# Substitutions in a minibinder against UPF0235 protein A4E34_00948

A leucine midway along a serine-rich strand marks the binding site on the target, UPF0235 protein A4E34_00948 from Methanomicrobiales. An 84-residue helical minibinder faced this strand and its surroundings with helices 1 and 3. All structures and outcomes were computed, and none was measured.

Target sequence: MPDLSAAVTGEQQGVVIALDVSAGAKADLFPAGYNEWRRSIGCRVSAPAVEGRANKAIVKLVAATLGVPASSVSILSGATSSQKRVLVAGLSREQVLGRLSPEH

Starting binder: DEDEDERYERKQKLYDRVDNSVYEKLNKFKDNPSKEELDKIFDEVYEETAAEIGDPELKKEFEKISQLIFKSVLEEWLAKRAAQ

Computed backbone of the complex, before any changes:
């Protein structure tokens, strides 16, 4: 299992997650692997990479995966890039990492 | 609630505009900008953006998050340049 910790940073405003986004995928999937070079977690959405649609899908998928409201997730950077950073309010870094783990 | 959805969308559009503006200004540099040049880019984008925000609560939120947005955009821009 890749170590996701390099992609997840605690900040005063919340937790920042670095994402490697694939838009127009066959199905939504998050986490969807790890990009070692970019130190970012894969995130696949079926929504197309057309102004705002993929981004809205990413927010909903990340929020659902982490068990937080969609309003707690914002895209900080990468509006037109596959490399995006999102801010998650209301969880600690350790909580985010734990919820992204497939552990039972 | 539609009122919260509209505020969220205004916030996200604002963040997207900042991201694009910072990225475009950074792309004008052949070499990595100096600290002074980075500070100038941030100040320009911050002042332009803050002047357009009418909602007082959104403006307060922007004031708190603006440096984190800039840091995130800069880190992505630098990573992209390292990839050549």
């Amino acid at each position: 299992m890749p170590d996701l910790s390099a992609a997840v940073t605690g900040e005063q405003q919340g937790v920042v997650i670095a994402l490697d986004v694939s838009a127009g995928a066959k199905a939504d999937l998050f986490p969807a692997g790890y990009n070692e070079w970019r130190r970012s977690i894969g995130c696949r959405v079926s929504a197309p990479a057309v102004e705002g649609r993929a981004n809205k899908a990413i927010v909903k998928l990340v929020a659902a995966t982490l068990g937080v409201p969609a309003s707690s997730v914002s895209i900080l950077s990468g509006a037109t890039s596959s490399q995006k950073r999102v801010l998650v309010a209301g969880l600690s870094r350790e909580q985010v990492l734990g919820r992204l783990s497939p552990e039972h | 609630d539609e009122d919260e959805d509209e505020r969220y969308e205004r916030k996200q559009k604002l963040y997207d505009r900042v991201d694009n503006s910072v990225y475009e200004k950074l792309n004008k540099f052949k070499d990595n900008p100096s600290k002074e040049e980075l500070d100038k880019i941030f100040d320009e984008v911050y002042e332009e953006t803050a002047a357009e925000i009418g909602d007082p609560e959104l403006k307060k939120e922007f004031e708190k998050i603006s440096q984190l947005i800039f840091k995130s955009v800069l880190e992505e821009w630098l990573a992209k340049r390292a990839a050549q």

Each variant was built on, and compared with, the best design so far, called the incumbent.

## S72D+A79L

S72D+A79L pushed predicted binding sharply downward, and both were discarded. In helix 3, Asp72 lay against target Arg85 as serine had, without forming a salt bridge. Binder position 79 made no steady contact with either side chain. An unpaired charge at the interface may have been costly, but neither substitution was isolated.

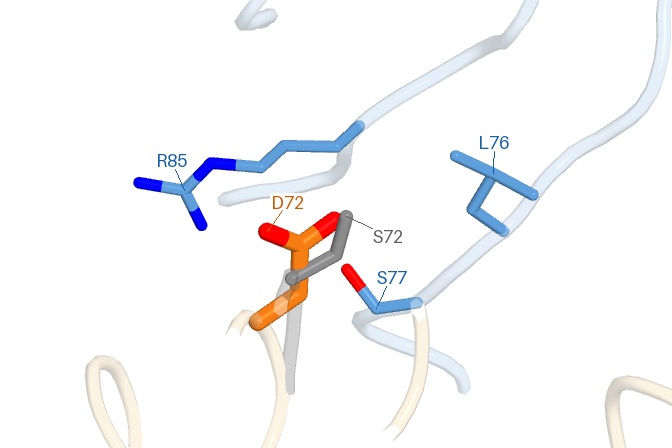
S72D with target Leu76, Ser77 and Arg85; in close-ups the old side chain is gray, the new one orange and the target blue. Only one of the repeated predictions is pictured each time, with dashes for its possible hydrogen bonds; the text counts only contacts that most of the models share.

## Y8L+V73T

With Y8L+V73T in place, the binder was predicted to outbind the incumbent, and both were kept. In helix 1, Leu8 retained contact with target Ser71 but lacked the tyrosine's hydrogen bond to the target Val73 backbone. In helix 3, Thr73 only grazed target Ser77, where valine had rested, while binder Ser72 gained a hydrogen bond to it. The credit could not be divided.

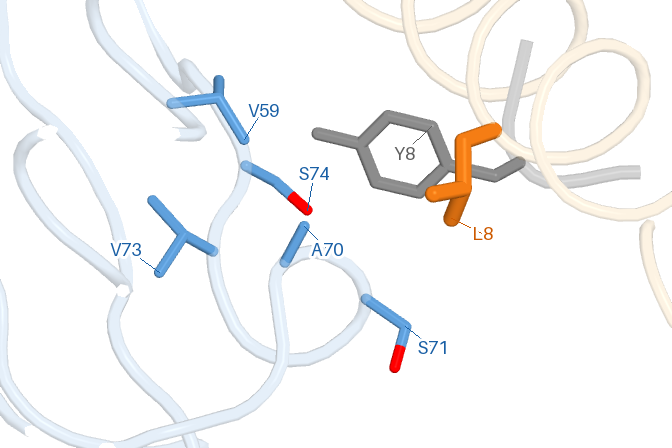
Y8L with target Ala70, Ser71 and Val73.

## E4D+E75K

The E4D+E75K variant's modelled grip was about as tight as before, and the incumbent stayed. Asp4 lost a marginal contact with target Ser71. Binder Lys75 put a like charge beside target Arg85, which the glutamate had only brushed at this stage. The contacts did not explain why this was tolerated.

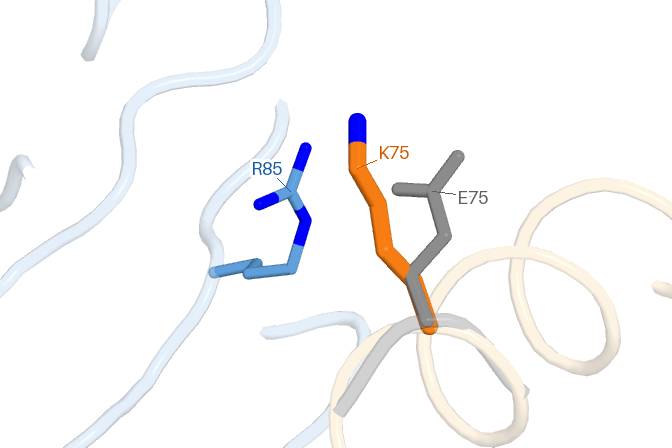
E75K with target Arg85.

## I41V+S72A

I41V+S72A looked like an improvement in the prediction, and both were carried forward. Position 41, in helix 2, had no steady target contact before or after. Ala72 gave up hydrogen bonds to target Ser77 and Arg85 and nestled against target Leu76 and Arg85. A small, nonpolar, helix-favoring residue plausibly suited this spot, although Val41 may have contributed.

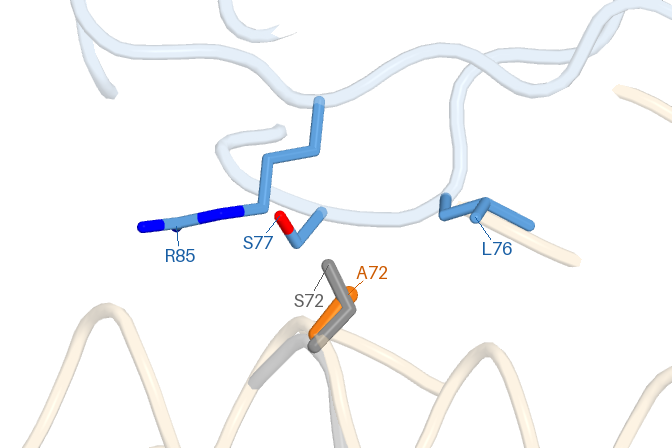
S72A with target Leu76, Ser77 and Arg85.

## L8A+K11V

The prediction for L8A+K11V was a large loss in affinity, and both were rejected. Ala8 no longer reached target Ala70 and Ser71, and Val11 could not replace the lysine's hydrogen bond to the Ser71 backbone. Contacts with target Asn55, Leu87 and Arg38 also disappeared, suggesting that unmooring this end of helix 1 disturbed the wider interface.

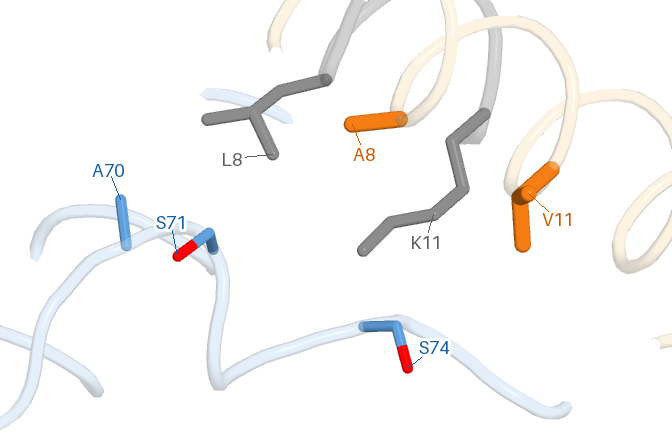
L8A and K11V with target Ala70, Ser71 and Ser74.

## D19M+E76D

Modelled engagement of the target by D19M+E76D waned, so neither was kept. Met19 lay along the strand but lost the aspartate's hydrogen bonds to the backbone of target Gly78 and Ala79. Binder Asp76 lost the glutamate's salt bridges to target Arg38 and Arg85. Added nonpolar contact apparently did not repay these polar losses.

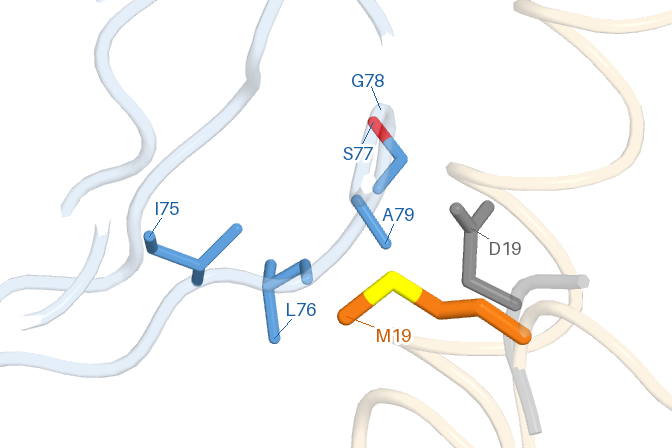
D19M with target Ile75, Leu76, Ser77, Gly78 and Ala79.

## E4F+E9I

E4F+E9I moved predicted binding downward and was set aside. Phe4 found a contact with target Ala70, while Ile9 lost the glutamate's slight contact with target Lys56. Removing an acid near that lysine may have outweighed the new contact.

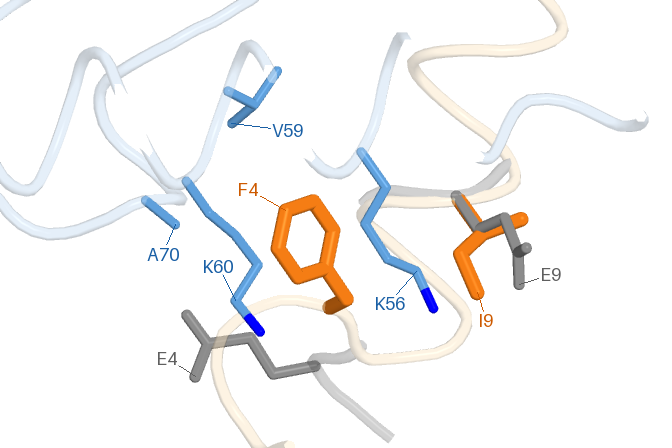
E4F and E9I with target Lys56 and Ala70, the old binder laid onto the new pose.

## D19W+T73V

Carrying D19W+T73V, the binder was predicted to fall far short of the incumbent, which remained. Trp19 rested on target Ser77 and Gly78 but, like methionine, lost the hydrogen bonds to the loop backbone. Binder Val73 made no steady contact, and binder Leu8 and Ala72 each lost one. The loop seemed to prefer a small acceptor to bulk.

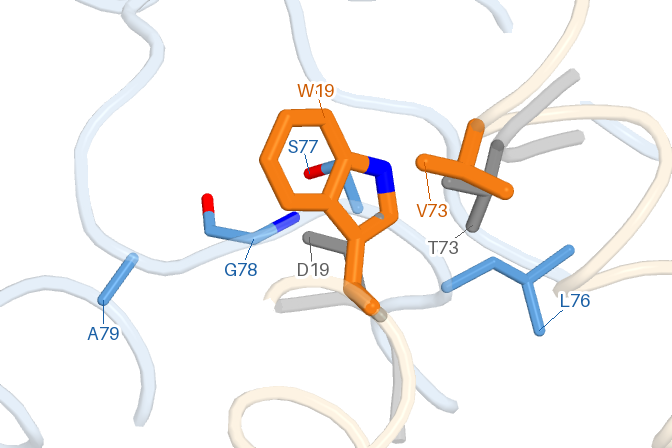
D19W and T73V with target Leu76, Ser77, Gly78 and Ala79.

## L8Y+E76D

The L8Y+E76D variant's computed grip was looser than before, and it was dropped. Tyr8 recovered its hydrogen bond to the target Val73 backbone but lost contact with Ala70. Binder Asp76 bonded to target Ser77 and Arg85 without reaching Arg38. The result was consistent with a preference for leucine at position 8, without proving it.

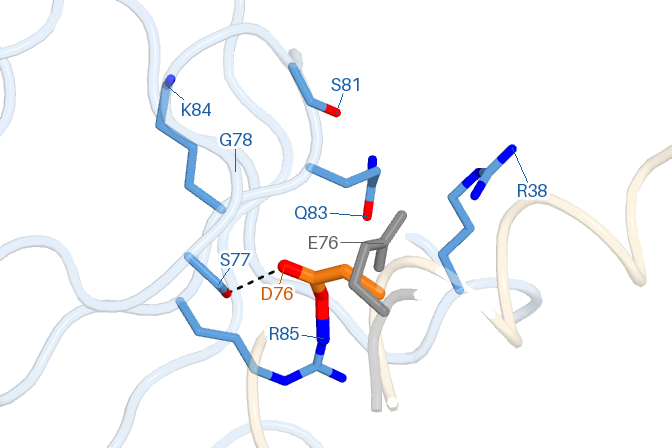
E76D with target Arg38, Ser77 and Arg85.

## K11R

K11R looked like an improvement in the model and joined the incumbent. Lysine had hydrogen-bonded to the backbone of target Ser71; arginine bonded to that of Val73 as well. Its broad guanidinium group can span neighboring carbonyls, which probably explained the gain from this lone substitution.

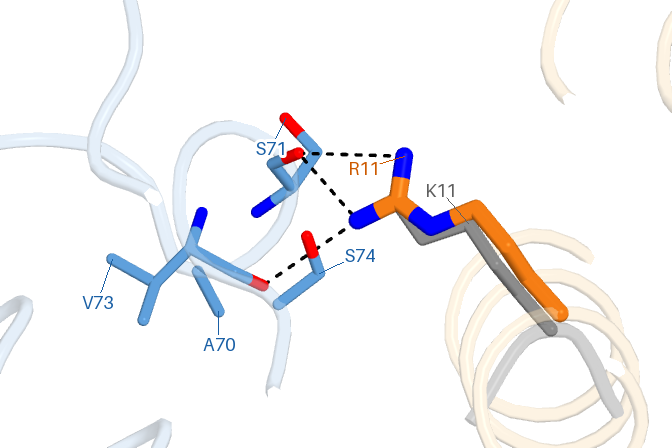
K11R with target Ser71, Val73 and Ser74.

## V22A+E76D

The computed verdict on V22A+E76D was a loss in affinity, and neither was retained. Position 22, in helix 1, made no steady target contact in either form. Binder Asp76 again traded target Arg38 for Ser77, and binder Asp16 lost its hydrogen bond to target Asn55. Poorer packing within the binder was another possible cause.

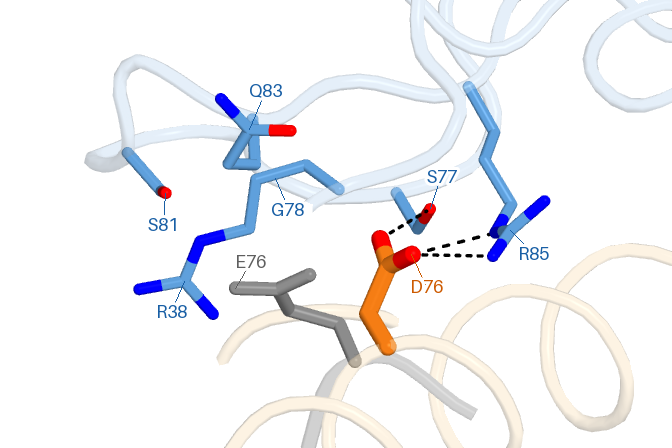
E76D with target Arg38, Ser77 and Arg85.

## E9D+K64A

Predicted engagement by E9D+K64A persisted essentially unchanged, as did the incumbent. The shorter Asp9 slipped from a salt bridge with target Lys56 to a glancing contact. In helix 3, Ala64 lost a backbone hydrogen bond with target Gln13. Neither bond appeared essential.

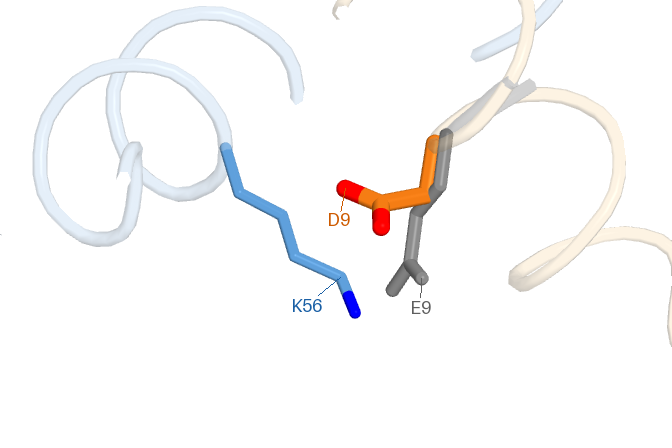
E9D with target Lys56.

## N20D+I65G

N20D+I65G drove predicted binding steeply downward and was rejected. Binder position 20 only skimmed the target loop around Ala79, before and after. Gly65 abandoned the isoleucine's contacts with target Leu76 and Leu87. Uncovering these leucines, with a residue that also destabilizes helices, was the likelier cause.

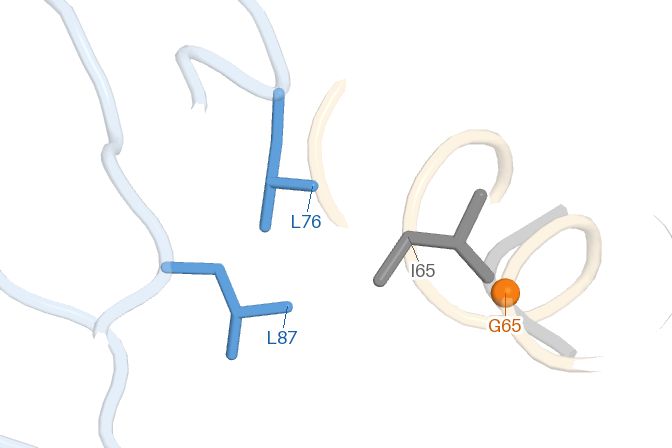
I65G with target Leu76 and Leu87.

## Y15I

With Y15I alone, the binder was predicted to underperform the incumbent badly, so tyrosine stayed. The ring had lain over target Ser74, whereas isoleucine touched Leu76 instead. Binder Arg11, Asp16 and Asp19 each lost a hydrogen bond to the target. The flat ring may therefore have seated helix 1 as a branched side chain could not.

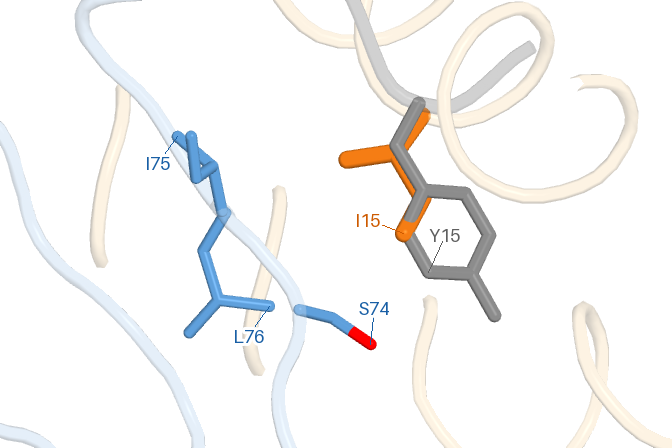
Y15I with target Ser74, Ile75 and Leu76.

## E9D+E76D

The E9D+E76D variant's predicted grip was neither clearly tighter nor looser, and the incumbent stood. Asp9 kept the salt bridge to target Lys56, and binder Asp76 held Arg85 while exchanging Arg38 for Ser77. Aspartate at 76 was thus tolerable, suggesting that its partner substitutions mattered in the earlier losses.

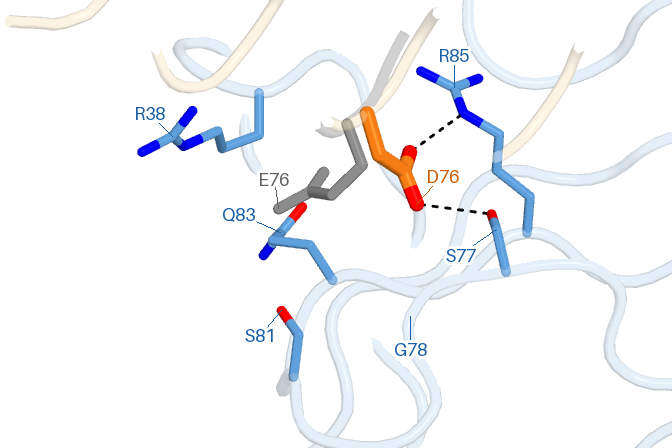
E76D with target Arg38, Ser77 and Arg85.

## Q12V+K64V

Q12V+K64V looked like a long step backward in the model and was discarded. Gln12 had lain against target Ile75 and hydrogen-bonded to its backbone; valine touched Asn55 instead. Val64 lost target Gln13. Binder Leu8 moved from target Ala70 and Ser71 to Lys56, Val59 and Lys60, implying that helix 1 had shifted. Since alanine had been tolerated at 64, suspicion fell mainly on Val12.

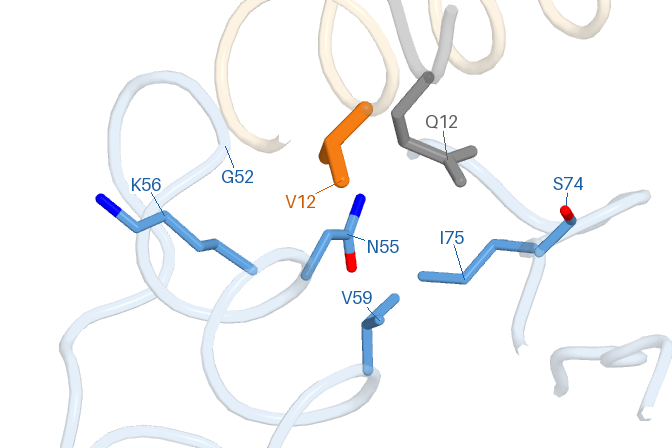
Q12V with target Asn55, Ser74 and Ile75.

## E9Q+D16E

For E9Q+D16E, the prediction was a loss in affinity, and both were dropped. Neutral Gln9 gave up the salt bridge to target Lys56, while Glu16 preserved the aspartate's contacts with target Asn55 and Ala79. As with isoleucine, the missing charge at position 9 may have mattered, although the longer Glu16 could also have cost something.

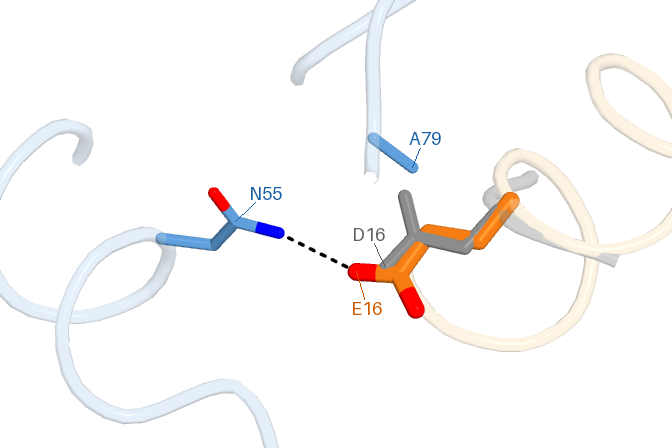
D16E with target Asn55 and Ala79.

## E75Y

Computed engagement by the E75Y variant weakened, and glutamate was retained. Binder Glu75 now had a salt bridge to target Arg85, which tyrosine replaced with simple packing. Losing the bridge probably explained the decline. Lysine had been tolerated earlier, when the bridge was absent, so the preference may depend on context.

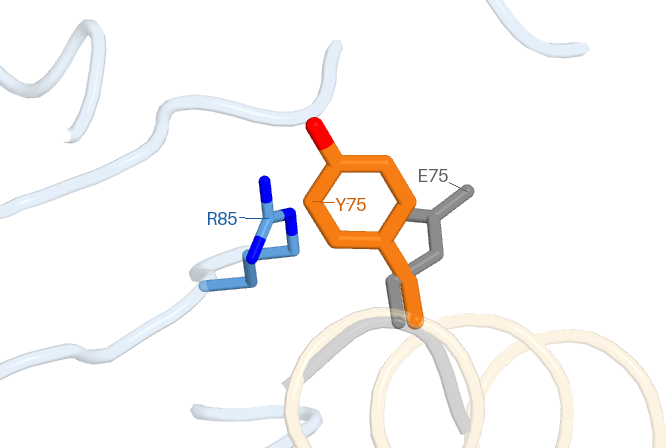
E75Y with target Arg85.

## What the target favored

The best design carried Y8L+K11R+I41V+S72A+V73T. It was predicted to bind far better than the start, with a confidently modelled interface.

Final binder: DEDEDERLERRQKLYDRVDNSVYEKLNKFKDNPSKEELDKVFDEVYEETAAEIGDPELKKEFEKISQLIFKATLEEWLAKRAAQ

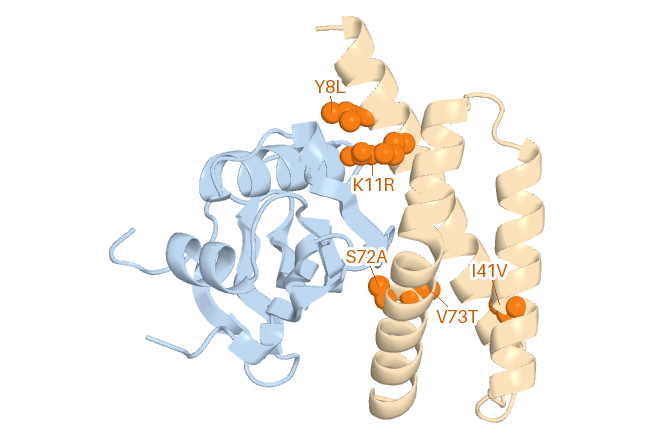
The final complex, target pale blue and binder pale orange, with side chains that differ from the start as orange spheres.

On binder helix 1, the predictions favored side chains that follow the target's strand and bond to its backbone: arginine at 11 for Ser71 and Val73, glutamine at 12 for Ile75, and aspartate at 19 for Gly78 and Ala79. They also favored leucine at 8, the tyrosine ring at 15, and an acid at 9 near target Lys56. Only the preferences at 11 and 15 rested on single substitutions.

On helix 3, they favored nonpolar cover for target Leu76 and Leu87, supplied by binder Ile65, Leu68, Ile69 and Ala72. Around it, binder Lys71 paired with target Glu11, and acids at binder positions 75 and 76 met target Arg85, with Glu76 also reaching Arg38.

The predictions argued against replacing the backbone-bonding side chains with hydrophobic ones, shrinking Leu8 or Ile65, exchanging Tyr15 for isoleucine, putting tyrosine at 75 and, less certainly, placing aspartate at 72.